Designing a minibinder against a kinase surface

The binder covers a largely helical surface of the target, a kinase. Nonpolar side chains from neighboring helices and a short strand form a patch, bordered by loops and charged residues. The binder is a helical protein of 86 residues that meets this patch mainly with its third and fourth helices. Every structure and every effect on binding described here is a computational prediction, with nothing measured.

Target sequence: MVQQPTLVVVSGPPGAGKTTLAHRLARRIGCPAICRDEIKEGMVHAAGEFVAGPSDPLTMRTLPVFFQVLELLLRAGVTTVAEAAFQDRVWRPHLQPLADLATIRVVHCRVTAETARARIRKRREDDPTRRAHGDSPRSDSEAHASTHNGFDRVRLDVPQLEVDTTADYRPTLDEIAAFVTAPPIIRH

Starting binder sequence: DEESEKFMDRLTELLRKIYRNADGKARNFYEALKARGASSFASQFTKILSLLEEEEEDEDLLAAVFFVLKKFAEESGDAYLRAAAQ

Predicted structure:
């Protein structure tokens, strides 16, 4: 029997380096990368070159089109990397039906709270107007809010890997590629 | 060769639903896929066209799929070509 394609889900909060990782991983394993923000860009590009199209807001169309693209590619047997900052409420109901078409692997991108604080401090030091605005309560609030209102990760019964994207990836890109291309474990 | 002409006709017809210069875009898209060494993708791309033909009224889906595949072909083609030349 021909092996199912793999759907690699690259998720995580905004600013966690997801898009860069998705493209590097897709290139490393030789497959397309489907990024939510790029789907919207593609629809905008066609609208600018096409005679009067539908008047629907492109933002409302991006979500269903994103998952329709994934389904189409997976039905064609194409291993695919999919990237978005969706939380579990969006990922899980859309990914469940795709499990019939693909082996699903999840890569969750994060940066450490220390790195997030360092970026905020550096921004404050490099921008005198931000120092005048008193960004210190924001940096503590962002760390606390990130912990308190944290990103609701995908809750599927599939293998997941957490990746620190601060600088060099941990685990490394080669290790991430090995994780997402590993054969599925068949249980009876 | 006949298969290439059929592929181009199907691709052009789909592109006409979303682009004014469908012939030029079909040619550029096909050349980008060919440069990637599409023997491993040939049957997959034929299947993609068949699936898109089933959804030919969904212009947003067509545009999104073609944009993504064009990006994939362009971003990967140089690395693939360099590896093949060695």
């Amino acid at each position: 029997m021909v092996q199912q394609p793999t759907l690699v889900v690259v998720s995580g909060p905004p600013g966690a380096g997801k898009t860069t990782l998705a493209h590097r991983l897709a290139r490393r394993i030789g497959c397309p990368a489907i990024c939510r923000d790029e789907i919207k860009e593609g629809m905008v590009h066609a609208a600018g070159e096409f005679v009067a199209g539908p008047s629907d807001p492109l933002t409302m169309r991006t979500l269903p089109v994103f998952f329709q693209v994934l389904e189409l590619l997976l039905r064609a047997g194409v291993t695919t990397v999919a990237e978005a900052a969706f939380q579990d409420r969006v990922w899980r109901p859309h990914l469940q039906p795709l499990a019939d078409l693909a082996t699903i692997r999840v890569v969750h991108c994060r940066v450490t709270a220390e790195t997030a604080r360092a970026r905020i401090r550096k921004r404050r030091e490099d921008d005198p107007t931000r120092r005048a605005h008193g960004d210190s309560p924001r940096s503590d609030s962002e760390a606390h809010a990130s912990t308190h209102n944290g990103f609701d990760r995908v809750r599927l019964d599939v293998p997941q890997l957490e990746v620190d994207t601060t600088a060099d990836y941990r685990p490394t890109l080669d290790e991430i590629a090995a994780f997402v291309t590993a054969p599925p474990i068949i249980r009876h | 060769d006949e298969e290439s002409e059929k592929f181009m006709d199907r691709l052009t017809e789909l592109l006409r639903k979303i682009y004014r210069n469908a012939d030029g875009k079909a040619r550029n898209f096909y050349e980008a896929l060919k440069a990637r060494g599409a023997s491993s993708f040939a049957s997959q791309f034929t299947k993609i066209l068949s699936l898109l033909e089933e959804e030919e009224e969904d212009e947003d889906l067509l545009a999104a799929v073609f944009f993504v595949l064009k990006k994939f072909a362009e971003e990967s083609g140089d690395a693939y070509l360099r590896a093949a030349a060695q």

At the outset, binder helix 3 lays I48, L51 and L52 against target L72. Helix 4 runs from target R61 past V69 and I34 to the loop containing P32. All mutations are in the binder, and each variant is compared with its parent, the best design up to that point.

1. Here is what L15→M, S43→E and K71→R do to the starting binder: they raise its predicted affinity. Positions 15, in helix 1, and 43, in helix 3, have no lasting contact with the target before or after. Position 71, in helix 4, forms a salt bridge with target E38 as either lysine or arginine. Arginine's broad guanidinium group may pair better with the carboxylate, but the contacts show no new interaction, and the gain belongs to the mutations as a set. This variant becomes the parent.

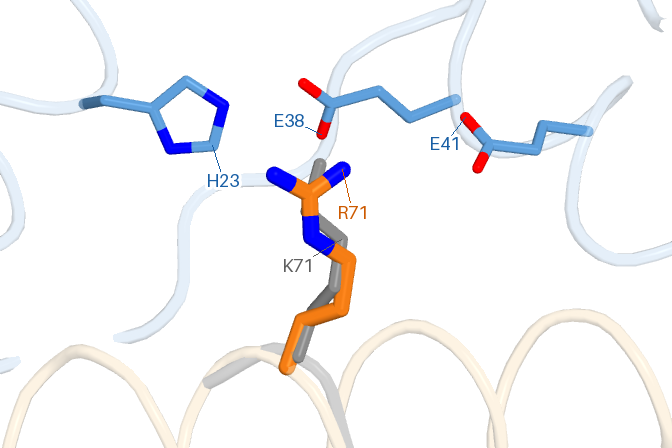
K71→R is shown with target H23, E38 and E41, with the old side chain in gray, the new one in orange and target residues in blue. Only one of the repeated predictions is pictured each time, with dashes for its possible hydrogen bonds; the text goes by what most predictions agree on, which may be fewer bonds.

2. The variant with F72→D and Y80→F underperforms the parent in predicted binding. In helix 4, the ring of binder F72 lies across target G30, C31 and P32, whereas aspartate reaches only P32. Position 80 stays out of steady contact either way. The likely cost is the exchange of a broad nonpolar surface for a short, charged group that prefers water. The parent stays.

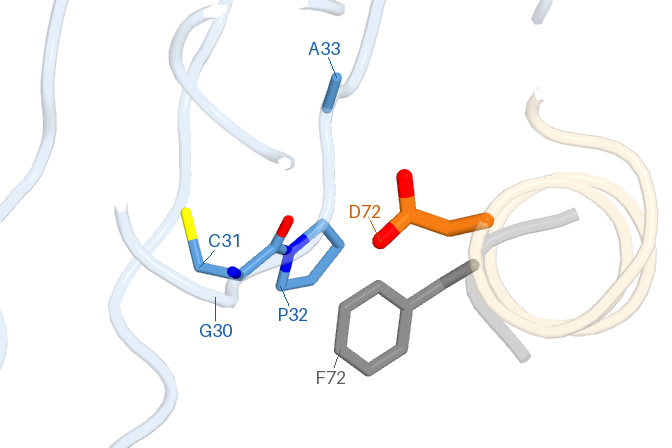
F72→D is shown with target G30, C31, P32 and A33.

3. Introduced into the parent, D58→W and E75→L greatly loosen predicted binding. Binder D58, in the loop before helix 4, only grazes target Q68 in the parent, and E75, in helix 4, brushes target H23 and R27. The variant has no reliably modelled placement on the target, so its new contacts are unknown. Both mutations replace an acid at the rim with a hydrophobic side chain, which may suit these polar surroundings poorly. Neither is kept.

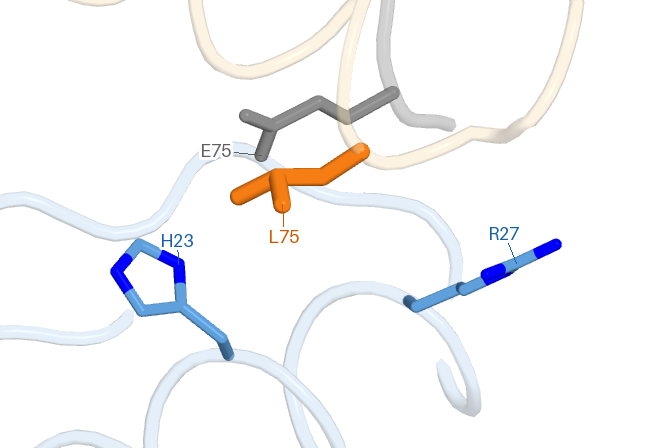
E75→L is shown with target H23 and R27.

4. With L51→E and L52→V, predicted affinity falls steeply. In the parent's helix 3, L51 rests against target L72, R75 and A76, and L52 also meets target L72. No trustworthy complex emerges for the variant. Glutamate might seem a good partner for target R75, but it would also bring a charge onto nonpolar surface, while the shorter valine may fall short of target L72. The leucines stay.

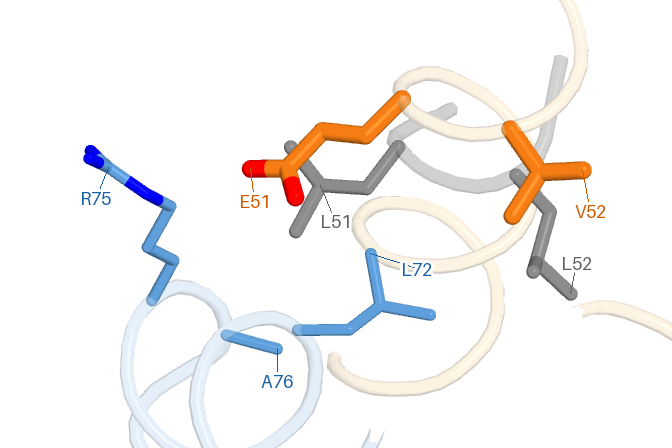
L51→E and L52→V are shown with target L72, R75 and A76.

5. The variant carrying L61→I, E75→R and Y80→V falls far behind the parent in predicted binding. All of these sit in helix 4, where L61 nestles against target Q68 and V69, E75 skims target H23 and R27, and Y80 makes no steady contact. The variant's position on the target is uncertain. Isoleucine branches closer to the backbone than leucine and may fit differently, and an arginine could repel target R27, but these effects cannot be separated. The parent is unchanged.

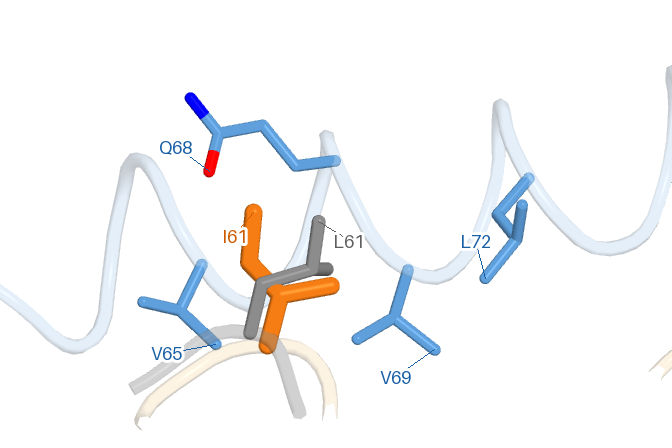
L61→I is shown with target V65, Q68, V69 and L72.

6. Built into the parent, K17→E and E54→Q sharply weaken predicted binding. Binder K17, in helix 1, has only a glancing contact with target F50, as E54, in helix 3, does with target R75. No dependable binding arrangement is found for the variant. Neutralizing E54 could remove an attraction to that arginine, though such faint contacts do not explain so large a loss. Both mutations are dropped.

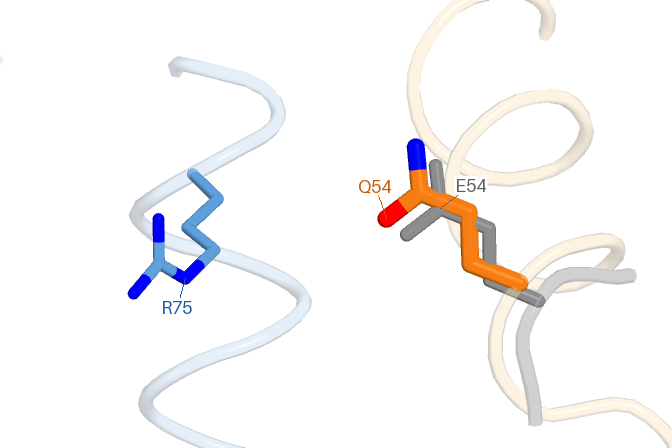
E54→Q is shown with target R75.

7. Here is what K25→E and F72→Y do: they leave predicted affinity about the same. In helix 2, position 25 gives up a salt bridge with target E49 and now just brushes target H45. Tyrosine at binder position 72 keeps the ring against target C31 and P32, though not G30, and binder L69 settles against target L73. Alongside variant 2, this suggests that the target loop accepts either aromatic ring more readily than an acid. With no clear gain, the parent stays.

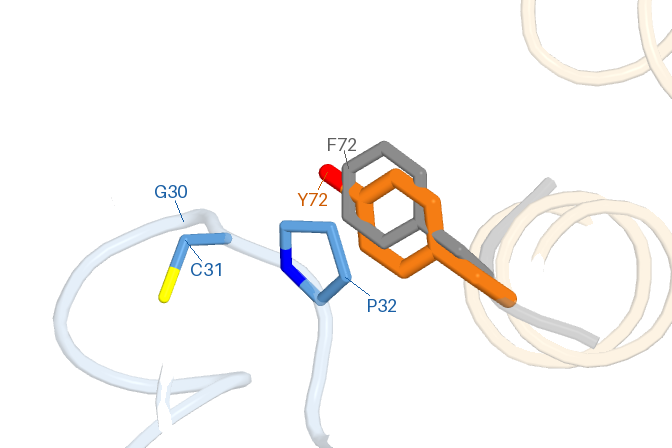
F72→Y is shown with target G30, C31 and P32.

8. The variant with K25→R and K47→V is predicted to bind far less well than the parent. Arginine at position 25 loses the salt bridge with target E49, but variant 7 loses it too without an overall penalty. In helix 3, valine touches target A76 just as lysine does. The contacts therefore leave the drop unexplained, although valine's weaker preference for helices could contribute. Neither mutation is carried forward.

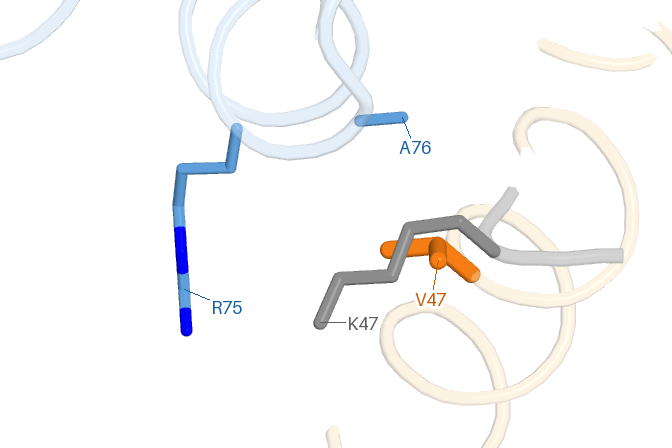
K47→V is shown with target R75 and A76.

9. Placed in the parent, L51→V, L61→Q and A63→N greatly reduce predicted binding. The variant cannot be positioned on the target with confidence. Valine shortens the side chain that covers target L72, R75 and A76, and glutamine brings a polar amide to target V69. Asparagine adds bulk in helix 4, where alanine lightly meets target G42 and A46. Disturbing both binding helices at once plausibly accounts for the loss, and the parent stays.

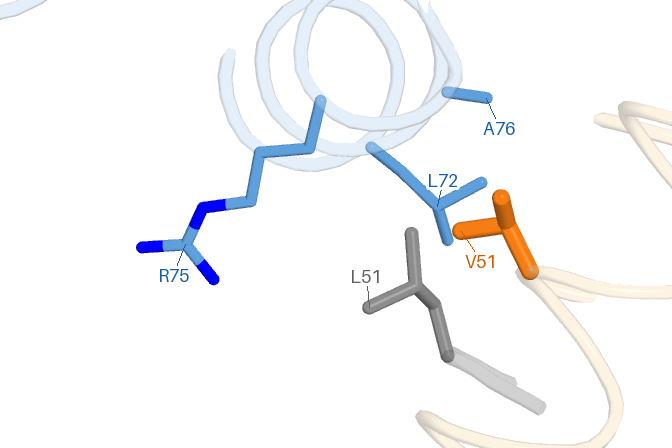
L51→V is shown with target L72, R75 and A76.

10. The effect of L51→Q and E75→W is a large fall in predicted affinity. Binder Q51 hydrogen-bonds to the backbone of target L72 and still lies against target L72 and R75, but leaves A76. Binder W75 lies on target G30, C31 and P32, where glutamate only skimmed H23 and R27. Elsewhere, binder V68 gains target V69 and L73, and binder F72 gains target V78. However, binder Q44 loses its hydrogen bond to target G77, binder I48 leaves target L72, and binder L61 leaves target V69. The interface seems to shift, with the new contacts failing to compensate for the old. The variant is set aside.

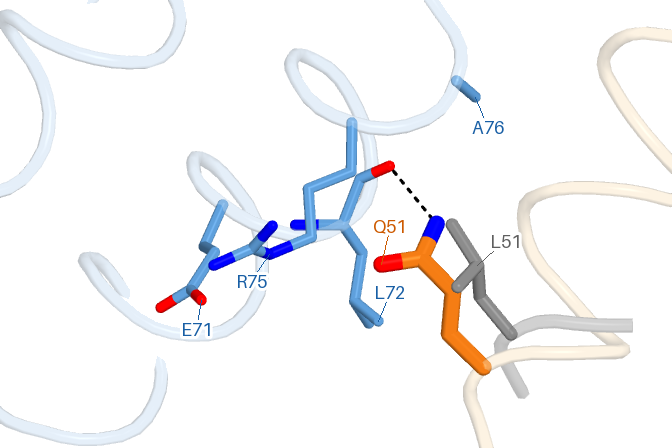
L51→Q is shown with target E71, L72, R75 and A76.

11. In predicted binding, the variant with L51→M, L52→F and L69→I trails the parent by a wide margin. The first two replace leucines that cover target L72, and the third, in helix 4, alters a marginal contact with target L73. No convincing model of the complex results. Every new side chain is still hydrophobic, which suggests that shape matters here as well as nonpolar character. The parent is retained.

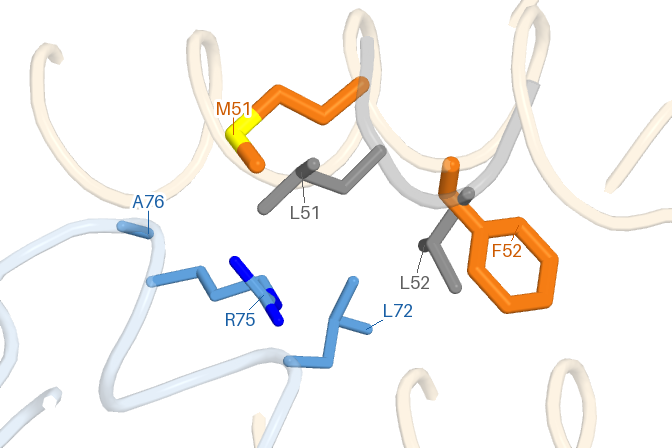
L51→M and L52→F are shown with target L72, R75 and A76.

12. Engineered into the parent, K25→P and Q44→D severely loosen predicted binding. In helix 3, Q44 hydrogen-bonds to the backbone of target G77 and leans on target V78. Aspartate, shorter and lacking an amide donor, keeps only the V78 contact. Proline removes the salt bridge with target E49 and may distort helix 2. Binder R71 gains a salt bridge with target E41, apparently too little to compensate. Both mutations are discarded.

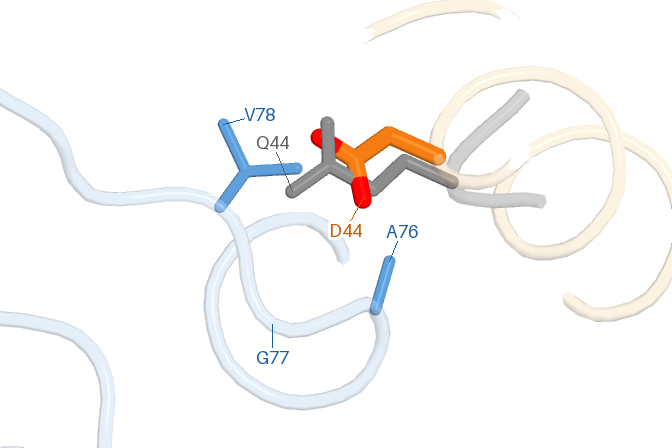
Q44→D is shown with target A76, G77 and V78.

13. Here is what A35→K and D58→N do: they raise predicted affinity. Position 35, in helix 2, has no steady target contact as either residue. In the loop, aspartate 58 only grazes target Q68, whereas asparagine forms a hydrogen bond with it. Asparagine is about the same size but can donate as well as accept hydrogen bonds, which suits a glutamine partner. That is a plausible source of the gain, although A35→K may contribute indirectly. This variant becomes the parent.

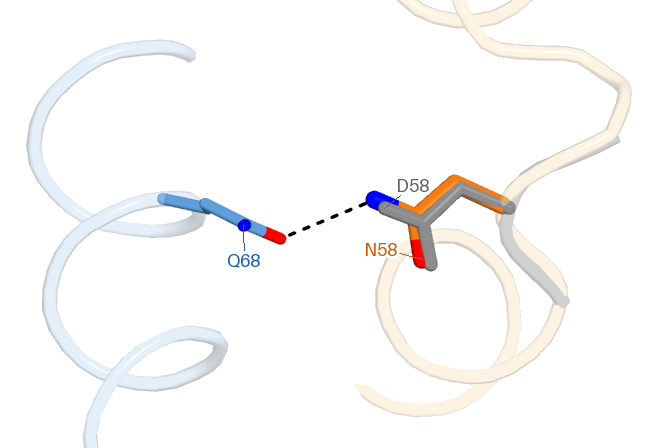
D58→N is shown with target Q68.

14. The variant with E43→S and Q44→L underperforms the new parent in predicted binding. Position 43 returns to its starting serine and remains out of steady contact. Leucine 44 still touches target V78, but its hydrocarbon side chain cannot keep the hydrogen bond to target G77. Variant 12 loses the same bond, which points to its value, although undoing part of variant 1 could also matter. The parent stays.

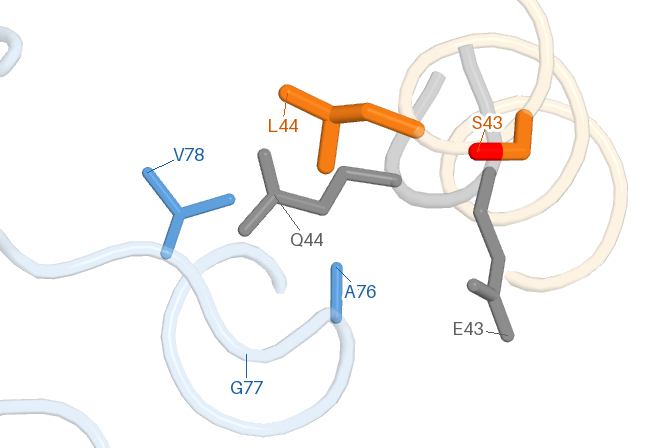
Q44→L and E43→S are shown with target A76, G77 and V78.

15. Introduced into the parent, Q44→E and L61→G greatly weaken predicted binding. The variant finds no well-defined place on the target. Glutamate has glutamine's length but lacks the amide that can donate to the backbone of target G77. Glycine removes the side chain that meets target Q68 and V69, and may also destabilize helix 4. Either could be costly, and neither is kept.

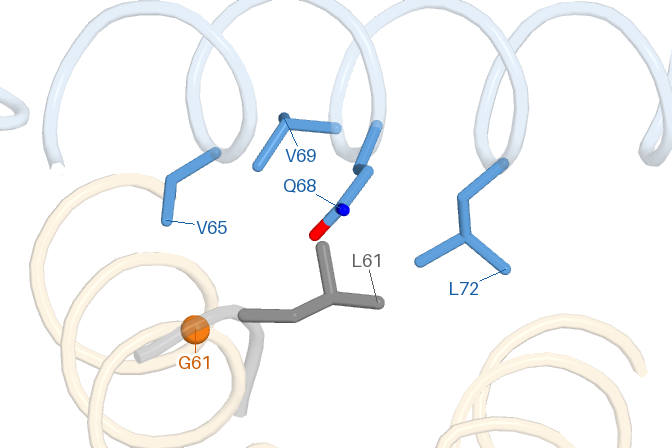
L61→G is shown with target V65, Q68, V69 and L72.

16. With L51→R and L52→A, predicted affinity drops sharply. The model again leaves the binder's placement unresolved. Arginine would bring a positive charge beside target R75, and alanine would strip away much of the cover that leucine gives target L72. As in variant 4, the likely problem is the loss of a well-fitted pair of leucines. The parent stays.

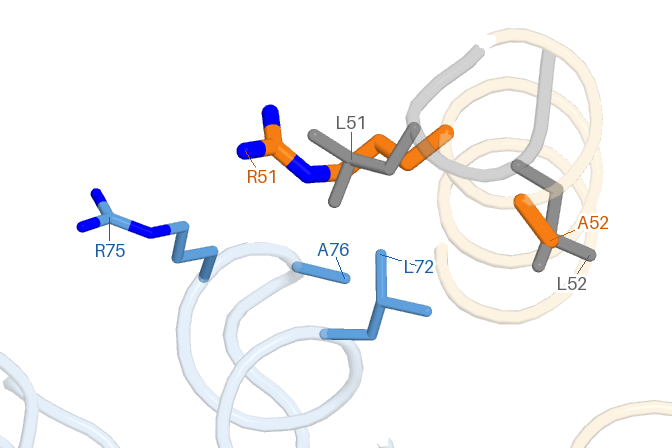
L51→R and L52→A are shown with target L72, R75 and A76.

The best design overall is variant 13, which carries L15→M, A35→K, S43→E, D58→N and K71→R. It is predicted to bind better than the starting design, and its interface is modelled with confidence.

Final binder sequence: DEESEKFMDRLTELMRKIYRNADGKARNFYEALKKRGASSFAEQFTKILSLLEEEEENEDLLAAVFFVLKRFAEESGDAYLRAAAQ

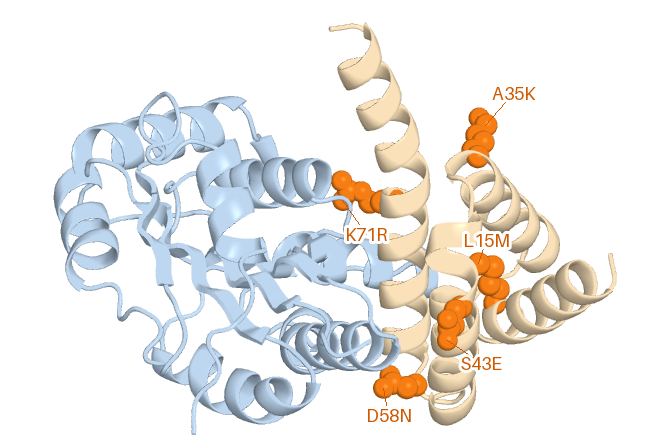
The whole final complex is shown with the target in pale blue, the binder in pale orange and the side chains that differ from the start as orange spheres.

The predictions favor a closely fitted nonpolar center. Binder I48, L51 and L52 cover target L72, binder L61 and V65 meet target V69, and binder A64 and V68 meet target I39 and I34, respectively. Leucine appears preferred at binder positions 51, 52 and 61, since every variant that changes one fares far worse, though always with other mutations present. Binder position 72 seems to need an aromatic ring, phenylalanine or tyrosine, against target C31 and P32.

Around that center, the predictions favor matched polar partners: glutamine at binder position 44 for the backbone of target G77, and asparagine at 58 for target Q68. In the final model, binder E54, D60 and R71 form salt bridges with target R75, R61 and E38, respectively. The changes to avoid, on this computed evidence, are charging, shrinking or reshaping the central leucines, removing the amide at binder position 44, and putting an acid at 72. Caution also applies to binder K47 and E75, and to large hydrophobic side chains at the polar rim, since the variants with those changes are all predicted to bind less well.